Biochemist: The target is a DUF5666 domain-containing protein.

Target sequence: MKRLLTTTLAAAALCGGLAWAHGDEKARHGGLVQMAGEVKFELVTKGDTVELYLDDHGQTMPTSKLSGKLTVLSGSSKSEAKLEPATGDKLVAKGVKLSKGDKVIALVTTEDKKTSSARFVIK

Starting minibinder: SAEAENLMRNAERLMEEIGKHAQGEQAAKLRELRAAYEKLKREDPGNAKEAEKIIIELELLLQ

The two are predicted to dock like this:
């Protein structure tokens, strides 16, 4: 009987907590965002060029000493593209055509030799 | 090699992350990938290509 009054509060807390969490994963470059631990990966497509940005605690990571690769799964096909540093603030893969529904796995080796990866589904 | 070692550390992080919540078919696939990882570590730890394949399969499983 008295337990019914206390359970109402718990249900409201669960709903509220999930709704506001989306804001902390916001795109800064209009791309797709995925978190890999504390690193935010943002993937941006421009024609046949794919750009990758990495943020650490809200700061864009310098990319001049980073390396990376994209693995693209399109239906039953698999292809790879090298990510090269560009302009100090991004990694770029050229000659990469992405279609809606493609899966892209970005793999990056950072300056401290850690490897991070994230999975994207192209919209 | 340093490349293969970095890839294997990333695979270990992914396996740990998946393992926190894996159930049913996901847990079965995780056990399969963990066995493949242990075999690679034991028999061919410098093989960056195989380590990368494991990471790709783990990333696909993580979702």
């Amino acid at each position: 009987m008295k337990r019914l009054l206390t359970t109402t509060l718990a249900a409201a807390a669960l709903c509220g907590g999930l709704a506001w969490a989306h804001g902390d994963e916001k795109a800064r470059h209009g791309g797709l965002v995925q978190m890999a631990g504390e690193v935010k990966f943002e993937l941006v497509t421009k024609g046949d060029t794919v750009e990758l940005y990495l943020d650490d605690h809200g700061q864009t990571m310098p990319t001049s000493k980073l390396s990376g690769k994209l693995t693209v799964l399109s239906g039953s096909s698999k292809s790879e593209a090298k990510l090269e540093p560009a302009t100090g603030d991004k990694l770029v893969a050229k000659g990469v055509k992405l279609s809606k529904g493609d899966k892209v796995i970005a793999l990056v080796t950072t300056e401290d030799k850690k490897t991070s990866s994230a999975r994207f589904v192209i919209k | 090699s340093a490349e293969a070692e970095n890839l294997m550390r990333n695979a270990e992080r992914l396996m740990e992350e998946i393992g926190k919540h894996a159930q049913g078919e996901q847990a079965a696939k995780l056990r399969e990938l963990r066995a493949a990882y242990e075999k690679l570590k034991r028999e061919d730890p410098g093989n960056a290509k195989e380590a990368e394949k494991i990471i790709i399969e783990l990333e696909l499983l993580l979702q």

Every structure and binding outcome discussed here is computed rather than measured.

What does the binder mutation E59F do?

Structural biologist: Computed binding goes down. Glu59, on binder helix 3, rests against the target's Ile105, Ser117 and Ala118 and hydrogen-bonds to Ser117. A phenylalanine side chain cannot make that bond, which may explain the loss, though the variant has no reliable pose. The starting design remains the incumbent, our best so far.

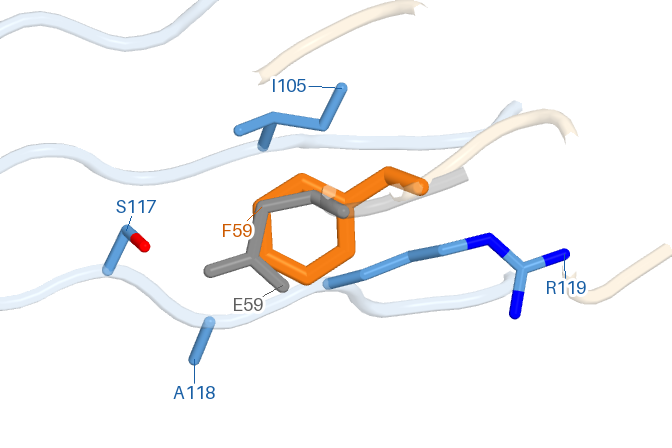
E59F is shown with the old side chain gray, the new one orange, and target Ile105, Ser117, Ala118 and Arg119 blue. Dashes in these pictures mark polar contacts in a single prediction; the description keeps to bonds found in a majority of the models.

Biochemist: And E59R, at the same position?

Structural biologist: It is predicted to impair binding severely, and is dropped. Its placement is uncertain, but arginine replaces the carboxylate that bonds to target Ser117 with a positive charge, which nearby target Arg119 probably repels.

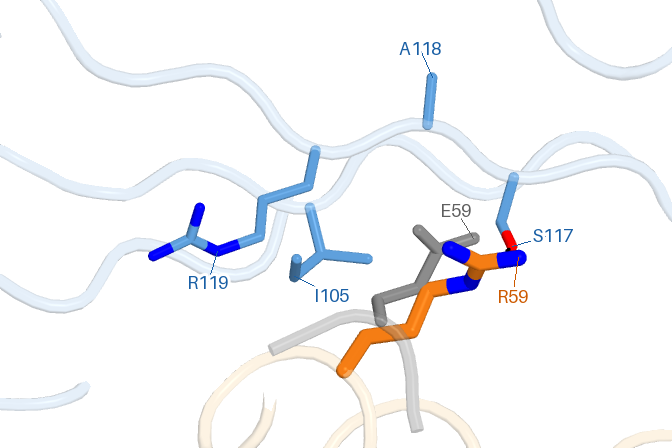
E59R appears beside target Ile105, Ser117, Ala118 and Arg119.

Biochemist: What about L60K?

Structural biologist: That variant comes out far behind in the prediction. Leu60, on binder helix 3, makes a hydrophobic contact with Ile105 on a target strand. No dependable pose emerges with lysine, plausibly because burying a charge against isoleucine is costly.

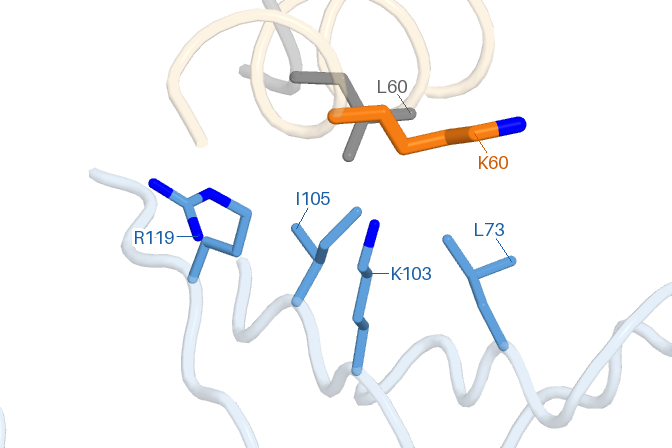
L60K is drawn with target Leu73, Lys103, Ile105 and Arg119.

Biochemist: How does L14E fare?

Structural biologist: It is predicted to destabilize the complex, so leucine stays. Leu14, on binder helix 1, only grazes target Ser117, and the variant cannot be placed with confidence. So small a contact does not explain the result.

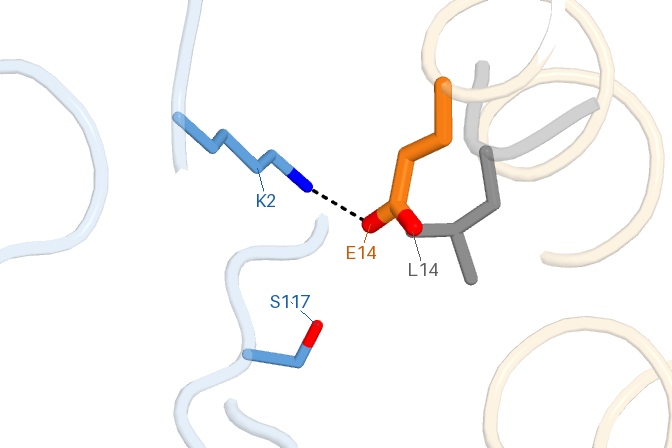
L14E is shown with target Lys2 and Ser117.

Biochemist: What happens with N10T and I56Q together?

Structural biologist: Computed binding falls sharply, and neither is kept. In the incumbent, Asn10 on helix 1 touches target Thr115 and hydrogen-bonds to target Ser117, while Ile56 on helix 3 covers target Thr71 and Ile105. The new pose is unresolved. Threonine's shorter reach, glutamine's polarity or both could be responsible.

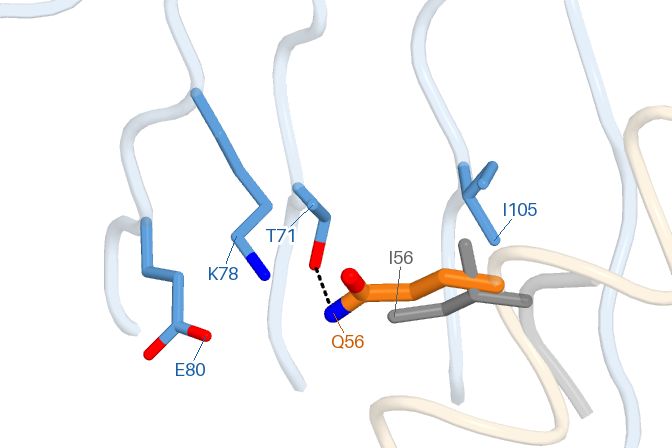
I56Q appears with target Thr71, Lys78, Glu80 and Ile105.

Biochemist: And the charge reversal R13E?

Structural biologist: Predicted binding is about level, so the incumbent stands. Arg13 on binder helix 1 just brushes target Thr115, and Glu13 finds no steady partner. Binder Leu7 and Asn10 lose contacts, while Glu3 and Asn6 gain some along target Lys113 to Thr115. Those changes may offset each other.

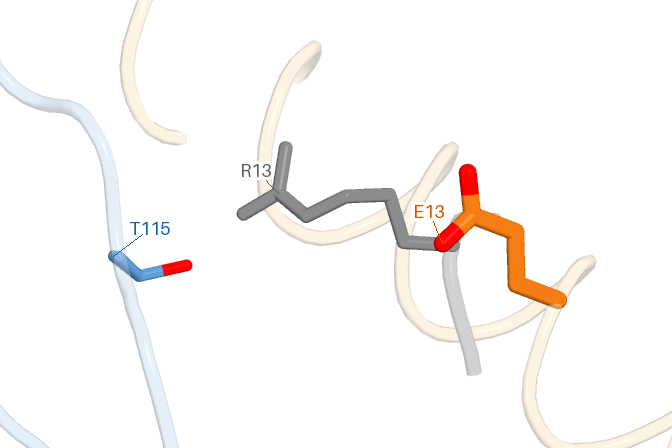
R13E is drawn beside target Thr115.

Biochemist: What about N6E with E52M?

Structural biologist: The pair comes out behind in the prediction. Asn6, on binder helix 1, hydrogen-bonds to the backbone of target Lys113. Glu52, on helix 3, forms a salt bridge with target Lys69 and touches target Leu107, although it sits near the like charge of target Glu80. Losing either polar link could matter, but the variant yields no trustworthy pose and the two effects cannot be separated.

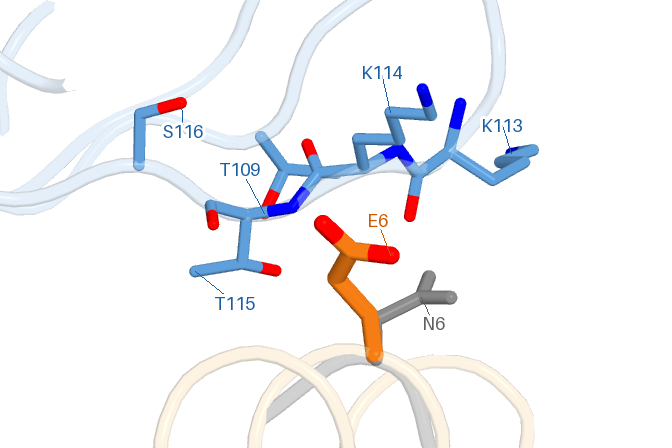
N6E is laid onto the earlier design's pose, near target Thr109, Lys113, Lys114 and Thr115.

Biochemist: What does I56D do?

Structural biologist: It is predicted to destabilize the complex greatly, so isoleucine stays. The resulting geometry is uncertain, but aspartate would put a short, charged side chain where binder Ile56 covers target Thr71 and Ile105. That patch seems to prefer a nonpolar partner.

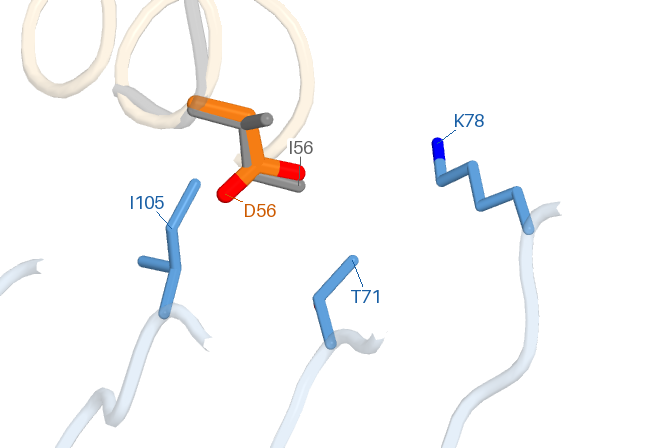
I56D is overlaid on the earlier design's pose, with target Thr71, Lys78 and Ile105.

Biochemist: How about L60F?

Structural biologist: Computed binding goes up by a large margin, making this variant the incumbent. Where binder Leu60 reaches only target Ile105, Phe60 also meets target Thr71, Leu73, Lys78 and Lys103. The broad ring probably covers more nonpolar surface across these strands, including the hydrocarbon stems of the lysines. The pose shifts too: binder Leu7 and Asn10 give up contacts, while Glu3 and Asn6 gain them along target Lys113 to Thr115.

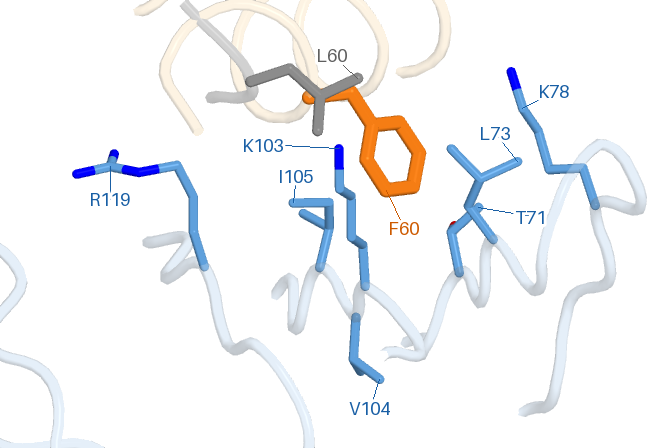
L60F is shown among target Thr71, Leu73, Lys78, Lys103 and Ile105.

Biochemist: On that background, what do E52I and L62W do?

Structural biologist: They are predicted to impair binding heavily, and both are discarded. On the incumbent's helix 3, Glu52 pairs with target Lys69 and Leu62 leans on target Arg119. Isoleucine cannot form the salt bridge, and tryptophan may be too bulky. Lacking a credible pose or separate variants, I cannot apportion the loss.

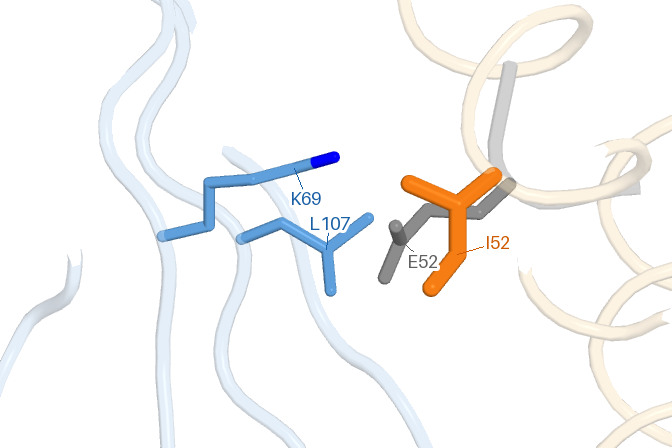
E52I appears with target Lys69 and Leu107.

Biochemist: And E3L?

Structural biologist: This one comes out ahead in the prediction and becomes the incumbent, keeping Phe60. Position 3 on binder helix 1 lies against target Lys113 as either glutamate or leucine, and leucine may better suit the lysine's hydrocarbon stem. Binder Asn6 also trades its hydrogen bonds to target Thr115 for one to the Lys113 backbone, so the benefit could be partly indirect.

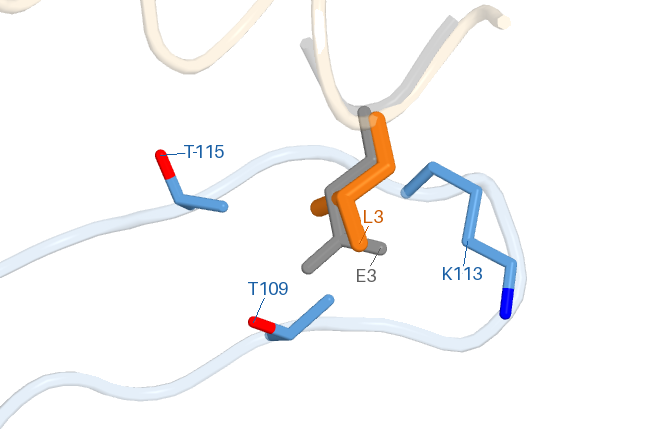
E3L is drawn with target Thr109, Lys113 and Thr115.

Biochemist: What comes of F60K?

Structural biologist: Computed binding drops steeply, so phenylalanine stays. The mutation removes the ring spanning target Thr71, Leu73, Lys78, Lys103 and Ile105, and leaves the binder's placement unsettled. As with L60K, a positive charge seems ill suited to a hydrophobic patch flanked by lysines.

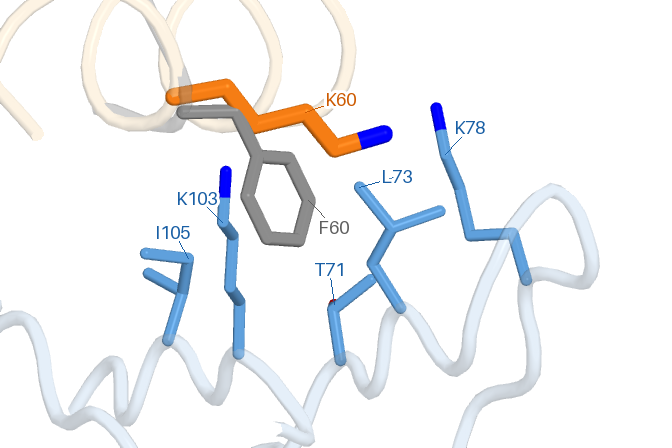
F60K is laid onto the earlier design's pose, among target Thr71, Leu73, Lys78, Lys103 and Ile105.

Biochemist: How do A2E and E59W fare together?

Structural biologist: The prediction puts them far behind the incumbent. Ala2 on binder helix 1 touches target Lys113, and binder Glu59 now has a salt bridge to target Arg119 besides its hydrogen bond to Ser117. No convincing pose results. Losing that carboxylate is a likely cause, given the other mutations at 59, but A2E may contribute.

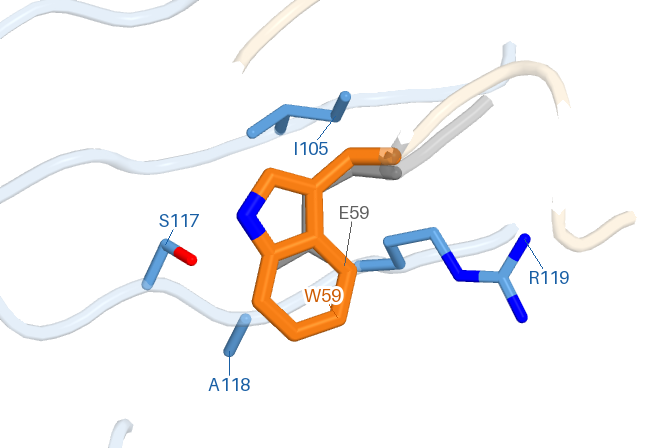
E59W appears beside target Ile105, Ser117, Ala118 and Arg119.

Biochemist: What about I56D combined with Q63M?

Structural biologist: That is predicted to destabilize the complex strongly, and is not carried forward. The binder sits differently. Its Asp56 forms a salt bridge with target Lys103, replacing isoleucine's contacts with target Thr71 and Ile105. The incumbent's terminal Gln63 touches target Lys103 and Arg119 and hydrogen-bonds to the Phe120 backbone, whereas Met63 settles on the target patch around Thr71, Leu73 and Ile105. These new contacts apparently do not make up for the lost arrangement.

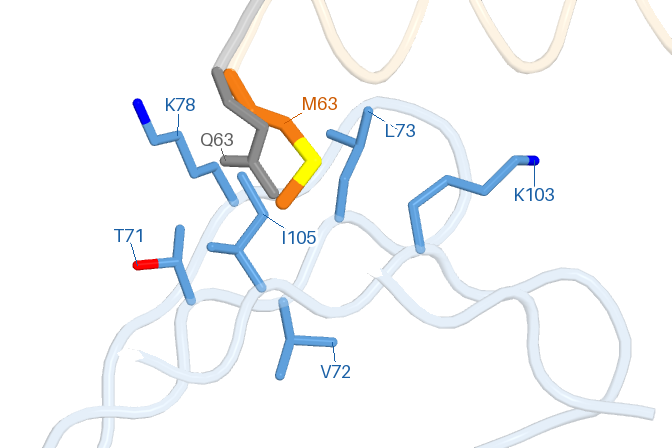
Q63M is shown with the old binder laid onto the new pose, near target Thr71, Val72, Leu73, Lys78, Lys103 and Ile105.

Biochemist: And E57K?

Structural biologist: Computed binding goes down, and the incumbent holds. Glu57 on binder helix 3 forms a salt bridge with target Lys78, while Lys57 has no lasting target contact. Binder Phe60 loses touch with Lys78 as well, suggesting that the acid helps position that lysine.

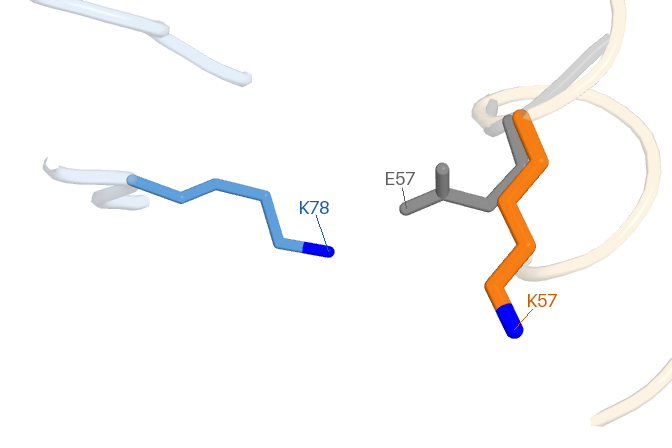
E57K is drawn beside target Lys78.

Biochemist: What happens with E59F plus F60L?

Structural biologist: They are predicted to impair binding greatly, and neither is kept. Binder Phe59 still touches target Ile105, Ser117 and Arg119 and adds target Leu14, but the hydrogen bond and salt bridge are gone. Binder Leu60 reaches only target Leu73, and binder Asn10 and Gln63 also lose contacts. Both mutations probably contribute, since the single comparisons favor glutamate at 59 and phenylalanine at 60.

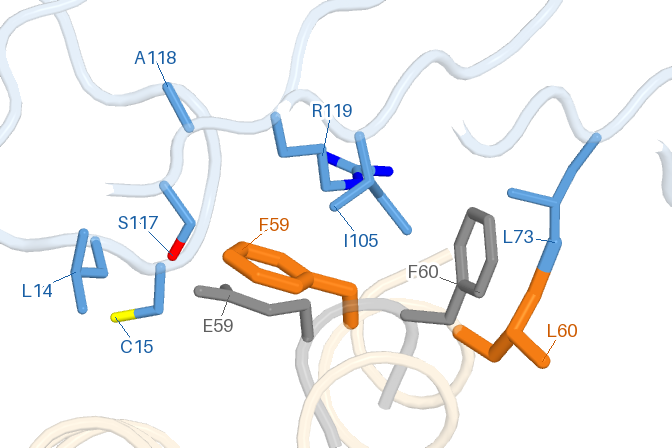
E59F and F60L appear with target Leu14, Leu73, Ile105, Ser117 and Arg119.

Biochemist: How about E57D with L62A?

Structural biologist: The pair is predicted to stabilize the complex, and both enter the incumbent. The shorter side chains keep the same partners: binder Asp57 forms the salt bridge with target Lys78, and binder Ala62 touches target Arg119. Binder Asn6 switches its hydrogen bonding from target Lys113 back to Thr115. The contacts do not clearly explain the gain, and neither mutation can take the credit alone.

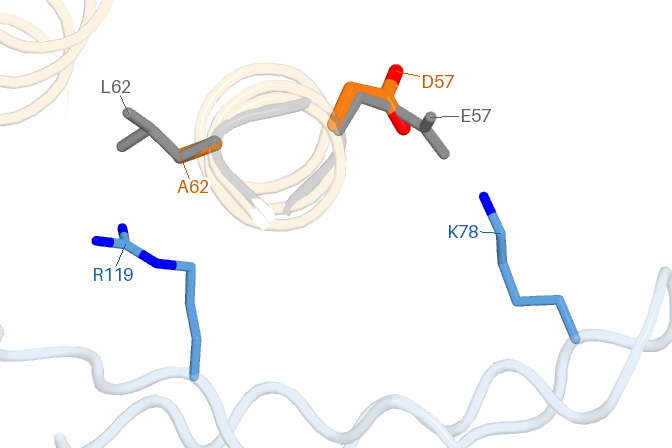
E57D and L62A are shown with target Lys78 and Arg119.

Biochemist: And A62L with Q63A?

Structural biologist: That variant comes out behind in the prediction. Binder Leu62 touches target Arg119 as alanine does, while binder Ala63 keeps Arg119 but loses glutamine's contact with target Lys103. Binder Asn6 also leaves target Lys114 and Thr115 for the Lys113 backbone. Extra bulk at 62 or shorter reach at 63 could account for it.

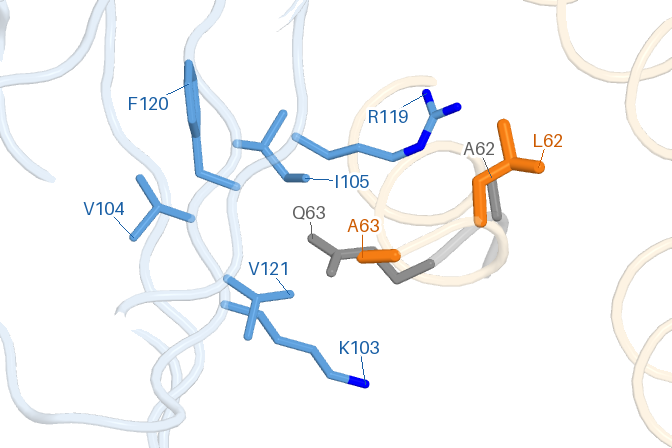
A62L and Q63A are drawn with target Lys103, Ile105, Arg119 and Phe120.

Biochemist: Which design ranks best overall?

Structural biologist: The incumbent carrying E3L, E57D, L60F and L62A. Its computed binding is far above that of the start, and its interface is confidently predicted.

Final sequence: SALAENLMRNAERLMEEIGKHAQGEQAAKLRELRAAYEKLKREDPGNAKEAEKIIIDLEFLAQ

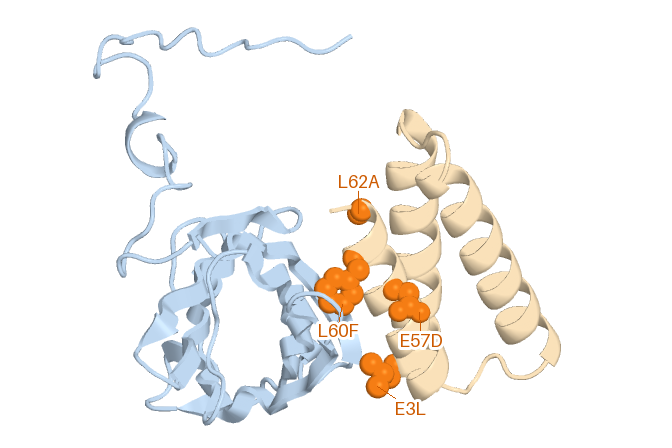
The whole final complex shows the target in pale blue and the binder in pale orange, with side chains that differ from the start as orange spheres.

Biochemist: So what does this target want from a binder?

Structural biologist: The predictions favor a hydrophobic center on binder helix 3, with Ile56 and an aromatic Phe60 covering the target strands around Thr71, Leu73 and Ile105. Around it they favor acids facing the target's basic residues: Glu59 for Arg119 and also Ser117, an acid at 57 for Lys78, and probably Glu52 for Lys69, though position 52 changes only in pairs.

On binder helix 1, they favor leucine at 3 against target Lys113, with binder Asn6 and Asn10 hydrogen-bonding to target Thr115. A small residue at 62 and glutamine at 63 have weaker support, again from paired mutations. The predictions argue against aspartate at 56, lysine at 57 or 60, aromatic residues or arginine at 59, and glutamate in place of binder Leu14.